# Reading a nanobody interface, substitution by substitution

The target was a T9SS type A sorting domain-containing protein from Ignavibacterium sp., possibly just one domain of it: MGKGMITANTSDYHLNENYPNPFNPITKIRFVIPNEVRNLKDFSSQAPRNDNALVTLKVYDILGNEIATLVNEEKPAGVYEVEFNASNLPSGVYIYKLQAGSFIDVKKMILSK

The starting binder was a 125-residue nanobody: EVQLVESGGGLVQPGGSLRLSCAASGVTFSSYDMGWFRQAPGKGREFVATHSNPGGGYRTNYADSVKGRFTISRDNAGNSVYLQMNSLRAEDTAVYYCLFLYEGTSPSSRLNIYWGQGTQVTVSS

In silico complex, binder last:
Amino acid sequence: MGKGMITANTSDYHLNENYPNPFNPITKIRFVIPNEVRNLKDFSSQAPRNDNALVTLKVYDILGNEIATLVNEEKPAGVYEVEFNASNLPSGVYIYKLQAGSFIDVKKMILSK
Amino acid sequence: EVQLVESGGGLVQPGGSLRLSCAASGVTFSSYDMGWFRQAPGKGREFVATHSNPGGGYRTNYADSVKGRFTISRDNAGNSVYLQMNSLRAEDTAVYYCLFLYEGTSPSSRLNIYWGQGTQVTVSS
């Protein structure tokens, strides 16, 4: 009965690697907000509808200083792509963090001017 | 767990050369980045160069101020990184820090950042 199993790519949160990487000075960051209703088979009685889940996507430098907030709003289920413009930043290694409800992921990106 | 040992700093005249080395120990992963940052007196730590392998071919990246003068390289085992610094200038005077960066296996610690102790480079006319 494993035939036809769907991977979790359409039912899960996901933070993609930025593209291009290295970038100069513009890169795009993709992420996925899943349909929360499709998670009703979670056996937890606390599997909440996250109608109020705030989505944040923030950029930090390698020392941990916050540089920018790219997303700070409630978002419906979907696939999103946001642009980061680093024209006013020096070359280096930067970090972007997606937080959406209990989901957190962090990735690096390389600015090469 | 990862420990970085830097060496190769010193005093040099303008136009001179130095080669910095950074050896990483305690490395149990095959995919990670290494690089160099520097901090001049009274300034923040700034990017110099990276040698990265984020899932496809090795890539090098340089700050504009050092392109053509500095070359980053990595040994065959990948656990040591070198910075060849040629045509040194007074503005290259700084403490140079080795960077080691990898994604960990722990859900609560996805991105791990390690810094060396720093090695002083002084370019004095």

Numbering is sequential along each chain, not an antibody scheme. All structures and binding effects here were computed, not measured.

The site spanned strand residues G92, V93, I95, F103 to K108 and I110, with loop residues including N21, P22, I62 and L63. The binder's framework residues F37, R45 and W115 covered the hydrophobic patch at target I62, L63 and V93. Binder D33 formed a salt bridge with target K108, and CDR3 lay against the strands.

Each design was compared with the baseline, the best design up to that point.

## Design 1: positions 59 and 101

Changing R to K at position 59 in CDR2 and L to V at position 101 in CDR3 was expected to hurt binding badly. Binder R59 had hydrogen-bonded to the backbone of target N21, and L101 had packed against target K108. Both replacements were shorter, but without a reliable pose their effects could not be traced.

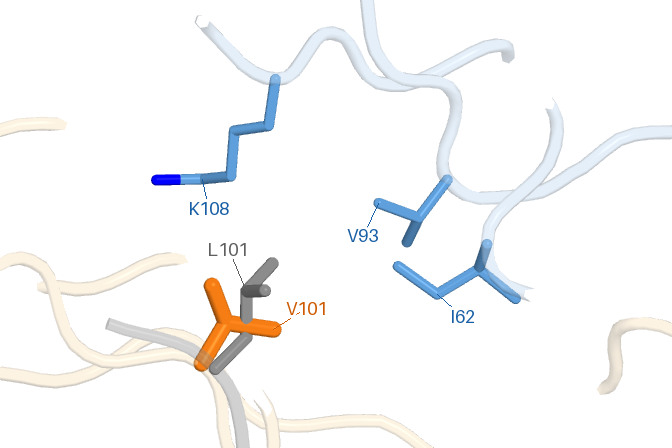
L to V at position 101, overlaid on the earlier pose, with the old side chain gray, the new one orange and target I62, V93 and K108 blue. In every panel, a dashed line is a polar contact in that particular model; a bond that most other predictions lack is treated as absent in the text.

## Design 2: positions 50 and 101

T to M at position 50 in CDR2, with L to E at position 101, was expected to hurt severely. Binder T50 had only grazed target V93 and I110, and the variant found no convincing placement. Glutamate might seem a natural partner for target K108, but burying its charge may have been costly.

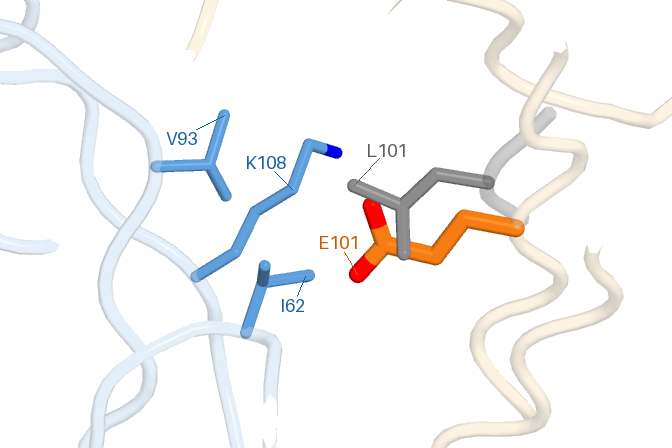
L to E at position 101, with target I62, V93 and K108.

## Design 3: positions 59 and 101

R to K at position 59 and L to I at position 101 were together expected to help, and became the baseline. Binder K59 packed against target P22 in place of the old hydrogen bond, while I101 contacted target V93 instead of K108. Neither earned separate credit. However, design 1 differed only in having valine at 101, suggesting that isoleucine's extra carbon mattered.

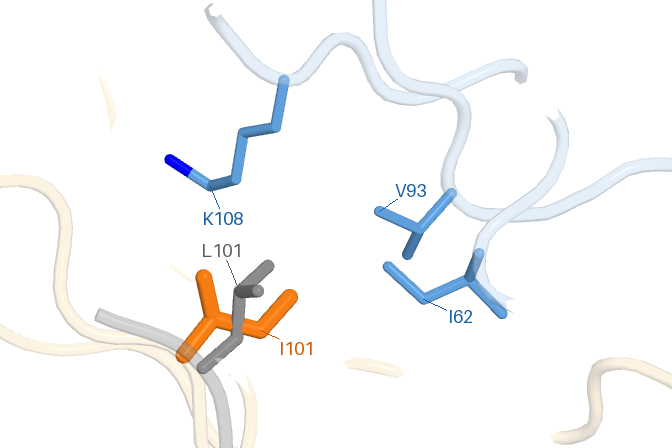
L to I at position 101, beside target I62, V93 and K108.

## Design 4: positions 52 and 111

With S to N at position 52 in CDR2 and L to K at position 111 in CDR3, the expected harm was large. Binder S52 had brushed target I110, while L111 had rested on target I95, V106 and K108. No dependable pose remained. Lysine plausibly clashed electrostatically with the target's nearby lysines.

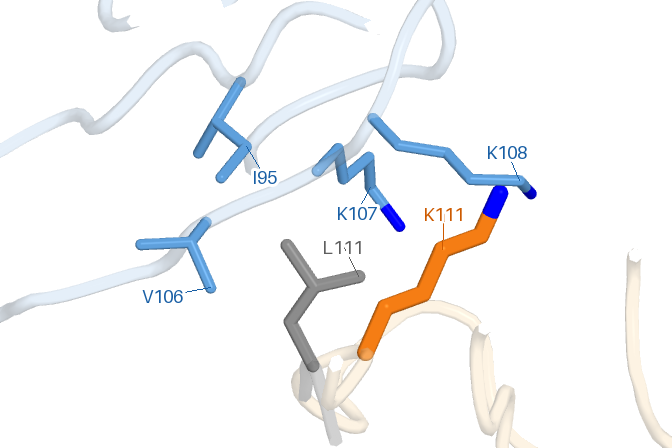
L to K at position 111, overlaid on the earlier pose, with target I95, V106, K107 and K108.

## Design 5: positions 52 and 99

S to H at position 52 and L to E at position 99 in CDR3 were expected to hurt greatly. Binder S52 and L99 had made only glancing contact, with target I110 and I62 respectively, yet the placement became uncertain. A charge beside hydrophobic I62 was one possible cause.

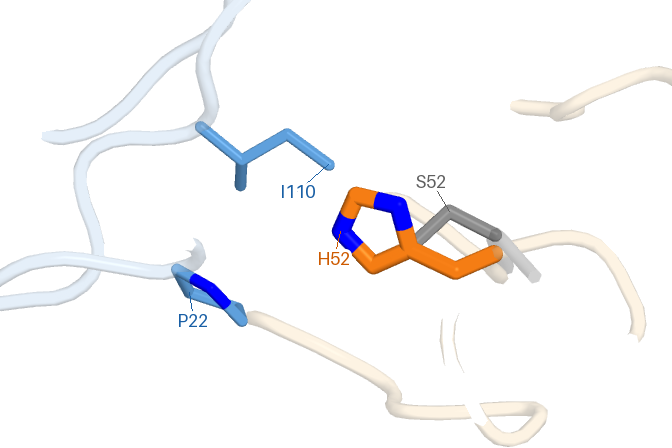
S to H at position 52, overlaid on the earlier pose near target P22 and I110.

## Design 6: position 52

On its own, S to W at position 52 was expected to hurt. Tryptophan reached beyond serine's light contact to pack against target N21, P22 and I110. Elsewhere, binder N61 lost a hydrogen bond to the backbone of target L111, and binder E103 lost a salt bridge to target K108. Accommodating the ring may have disturbed them.

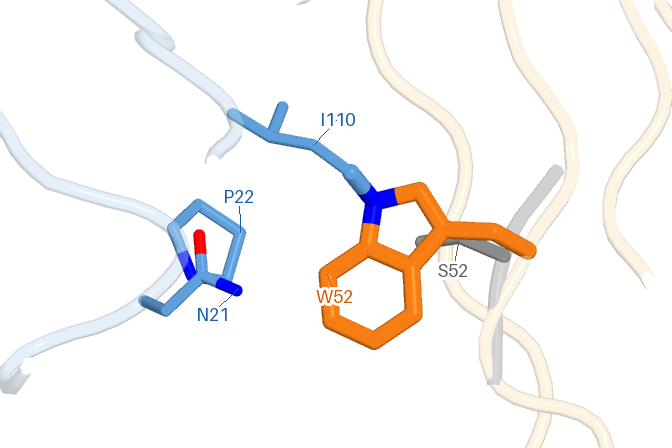
S to W at position 52, with target N21, P22 and I110.

## Design 7: positions 52 and 107

Pairing S to Y at position 52 with P to D at position 107 in CDR3 was expected to hurt. Tyrosine gained packing against target P22 and I110, but aspartate kept no stable contact where proline had skimmed target I104. Removing proline may also have loosened the loop.

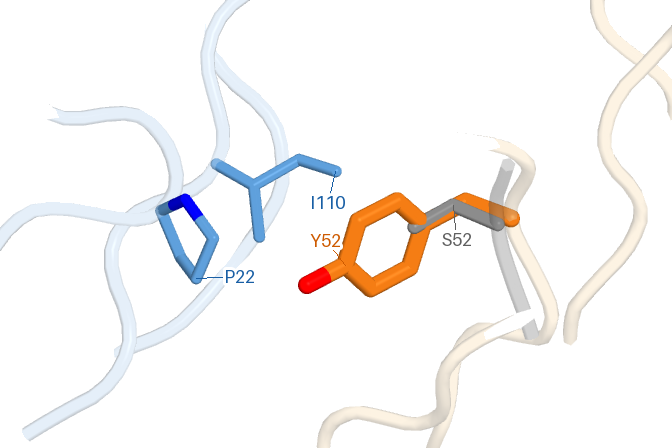
S to Y at position 52, beside target P22 and I110.

## Design 8: positions 110 and 113

A large loss was expected from R to G at position 110 and I to E at position 113, both in CDR3. Binder R110 had touched target V106 and formed a salt bridge with D105, despite the like charge of target K107 nearby. Binder I113 had packed against target I62. The pose became unreliable, perhaps because one substitution removed a charge pair while the other put charge on a hydrophobic surface.

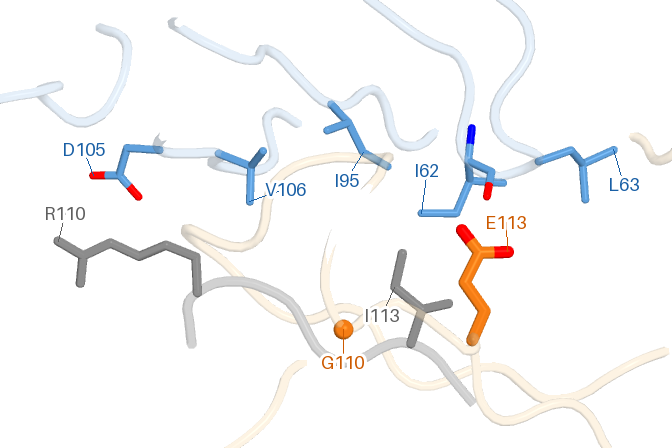
R to G at position 110 and I to E at position 113, overlaid on the earlier pose, with target I62, L63, I95, D105 and V106.

## Design 9: position 99

L to W at position 99 was expected to hurt badly. Leucine had scarcely met target I62, yet tryptophan left no credible pose. Light contact evidently did not guarantee room for a large ring.

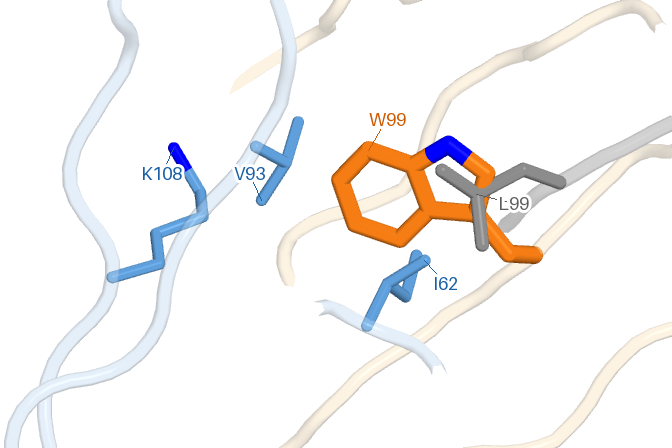
L to W at position 99, with target I62, V93 and K108.

## Design 10: position 50

T to F at position 50 was expected to help, and was carried forward. Threonine had just reached target V93, whereas phenylalanine packed against both V93 and I110, probably filling a hydrophobic gap. Binder L111 also gained contact with target K107, although binder N61 lost its hydrogen bond to the backbone of target L111.

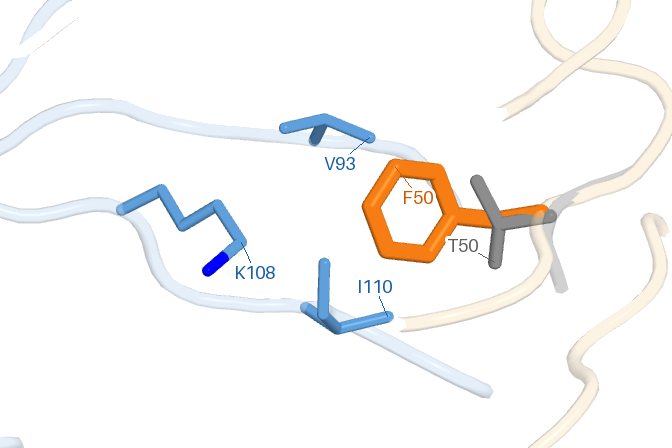
T to F at position 50, beside target V93, K108 and I110.

## Design 11: positions 50 and 103

F to T at position 50, combined with E to D at position 103 in CDR3, was expected to hurt greatly. Threonine gave up the ring's packing. Aspartate, one carbon shorter than glutamate, lost the salt bridge to target K108 and only grazed K107. Binder R45 and R110 also lost contacts, while I101 and P107 gained some. The drop exceeded the gain in design 10, suggesting that aspartate added harm.

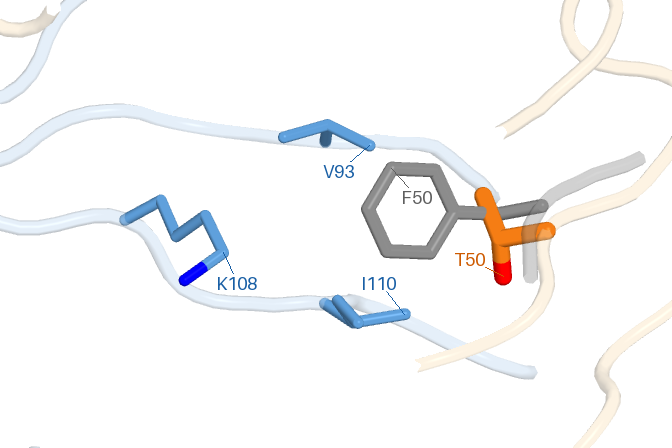
F to T at position 50, with target V93, K108 and I110.

## Design 12: position 111

Substituting L to Y at position 111 was expected to hurt. Tyrosine kept leucine's packing against target I95, V106, K107 and K108, and added a hydrogen bond to the K108 backbone. However, binder E103 lost its salt bridge to that lysine, possibly through crowding.

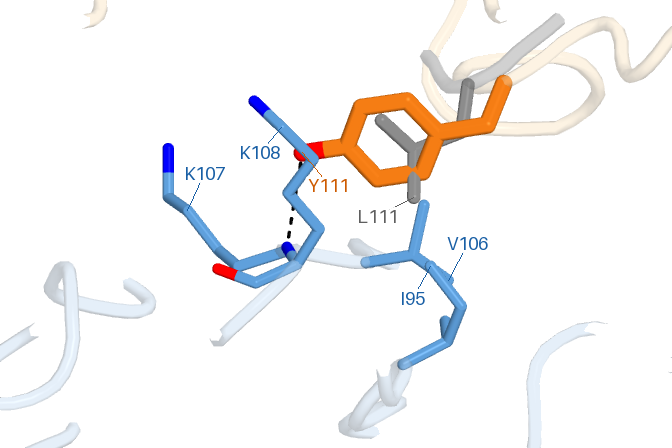
L to Y at position 111, among target I95, V106, K107 and K108.

## Design 13: position 111

For L to A at position 111, the expected damage was severe. No trustworthy pose survived, probably because a methyl group could not cover the surface around target I95 and V106 as leucine had.

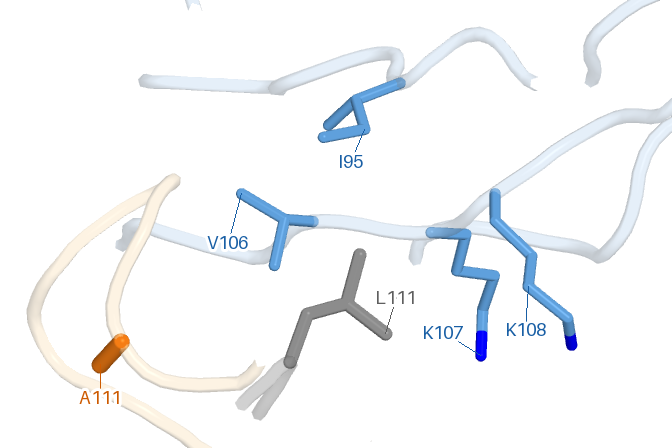
L to A at position 111, overlaid on the earlier pose, with target I95, V106, K107 and K108.

## Design 14: positions 33 and 111

D to Q at position 33 in CDR1 and L to W at position 111 were expected to hurt heavily. Neutral glutamine could not replace aspartate's salt bridge to target K108, and tryptophan may have overfilled leucine's space. With the placement uncertain, either could have been responsible.

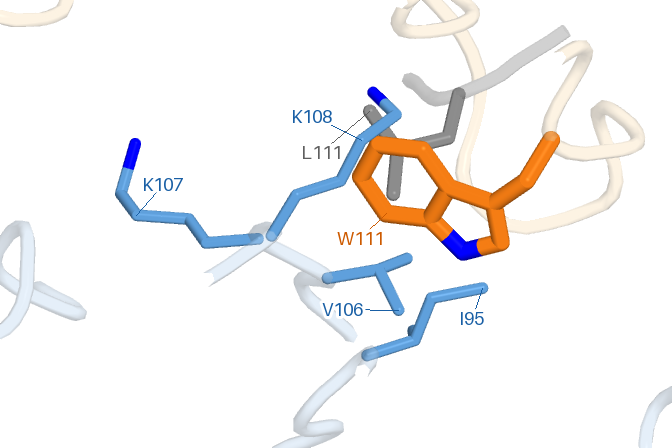
L to W at position 111, with target I95, V106, K107 and K108.

## Design 15: position 103

E to W at position 103 was expected to make little difference, and was not kept. Tryptophan exchanged the salt bridge to target K108 for packing against target I95, V106, K107 and K108. Binder N61 gained hydrogen bonds to the target backbone and F37 reached target L63, while binder L111 lost target K107. Gains and losses apparently balanced.

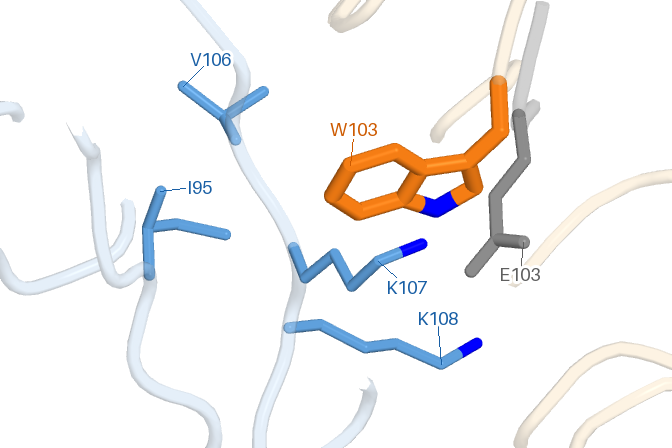
E to W at position 103, beside target I95, V106, K107 and K108.

## Design 16: positions 107 and 111

Together, P to I at position 107 and L to F at position 111 were expected to hurt. Isoleucine packed against target I104 and D105, going beyond proline's light touch, and phenylalanine retained leucine's partners. These contacts did not explain the decline.

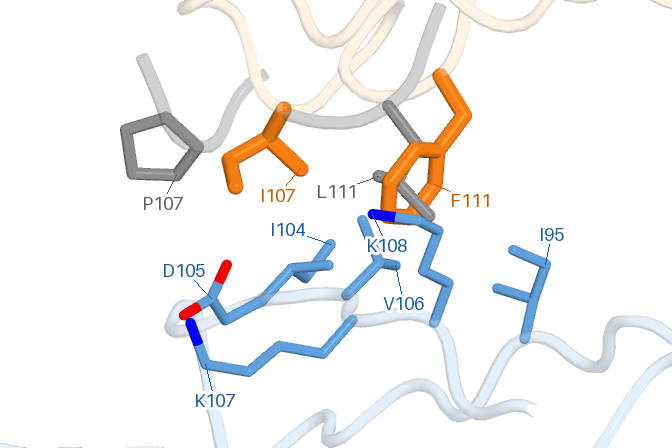
P to I at position 107 and L to F at position 111, with target I95, I104, D105, V106, K107 and K108.

## Design 17: positions 111 and 113

L to G at position 111 with I to F at position 113 was expected to hurt sharply. Binder I113 had lightly touched target I62 and I95, and the variant had no reliable pose. Given the alanine result, removing the side chain at 111 was probably damaging enough.

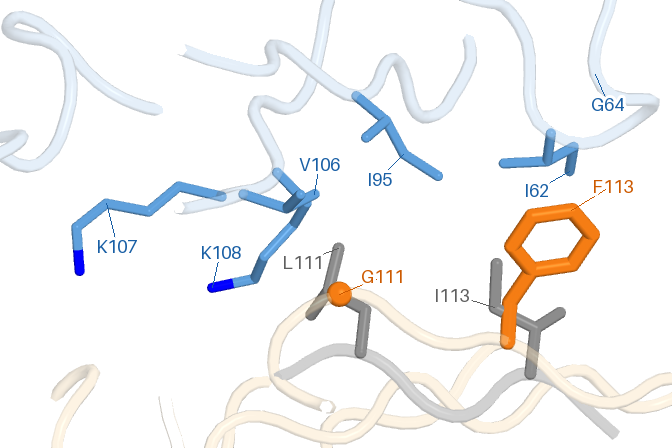
L to G at position 111 and I to F at position 113, with target I62, G64, I95, V106, K107 and K108.

## Design 18: positions 110 and 113

Considerable harm was expected from R to H at position 110 and I to Y at position 113. Tyrosine packed against target I62 and hydrogen-bonded to its backbone. Histidine, shorter than arginine and mostly neutral, lost the salt bridge to target D105 and only brushed V106. Binder L111 also lost target K107, so CDR3 may have shifted unfavorably.

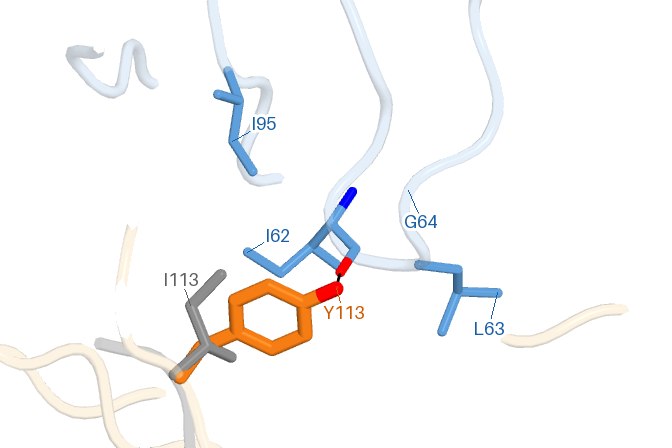
I to Y at position 113, beside target I62, L63, G64 and I95.

## Design 19: positions 52 and 101

S to W at position 52 and I to L at position 101 were expected to help, and both were kept. Where serine had no stable contact, tryptophan packed against target N21, K108 and I110. Leucine settled against K108, replacing isoleucine's faint contacts with target I62, V93 and K108. Binder N61 lost its hydrogen bond to target S112, R110 its salt bridge and L111 its contact with target K107. Tryptophan had hurt in design 6, so its value may have depended on binder F50, L101 or both.

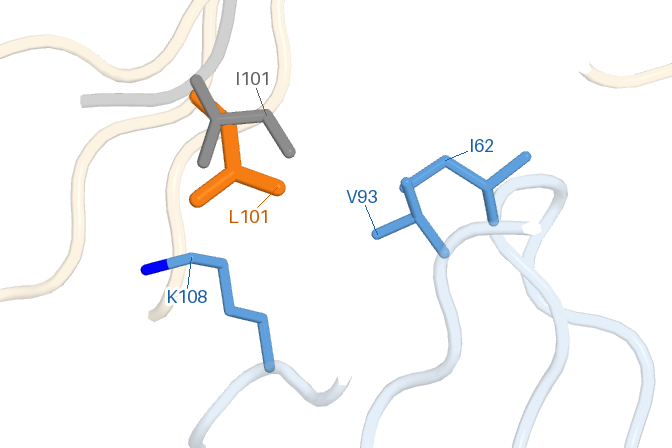
I to L at position 101, with target I62, V93 and K108.

## The resulting nanobody

Design 19 was the best overall: EVQLVESGGGLVQPGGSLRLSCAASGVTFSSYDMGWFRQAPGKGREFVAFHWNPGGGYKTNYADSVKGRFTISRDNAGNSVYLQMNSLRAEDTAVYYCLFLYEGTSPSSRLNIYWGQGTQVTVSS

It carried T to F at position 50, S to W at position 52 and R to K at position 59, with leucine restored at 101. It was predicted to bind far better than the start, with moderate confidence in the interface.

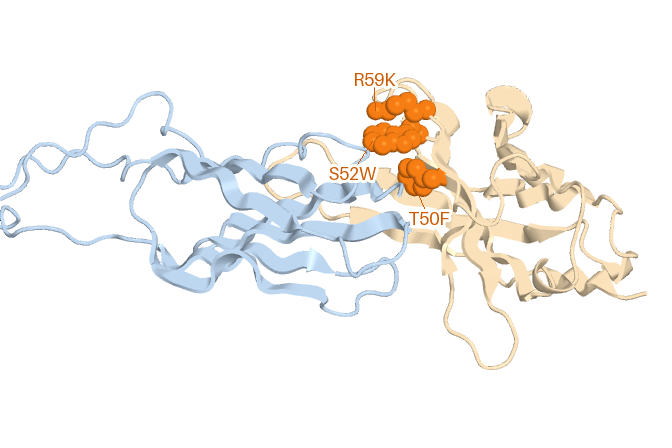
The final complex, with the target pale blue, the binder pale orange and side chains differing from the start as orange spheres.

## What this target wants

The predictions favored hydrophobic cover of the right size. Binder F50 suited target V93 and I110, with W52 alongside it when L101 was present. Leucine at binder position 111, over target I95 and V106, outperformed every variant that replaced it. Binder L99, I113 and the untested framework residues F37 and W115 covered target I62.

Target K108 was favored with both nonpolar packing, from binder L101 and the CDR2 rings, and acidic partners, from binder D33 and E103, although tryptophan served about equally at 103. Binder K59 hydrogen-bonded to the backbone of target N21.

The predictions argued against tryptophan at binder position 99 and alanine or tyrosine at 111. Less directly, they disfavored valine at 101, aspartate at 103, replacing P107 or R110, and charges at 99, 101, 111 or 113. Added contacts were no guarantee of better predicted binding, especially when existing ones were displaced.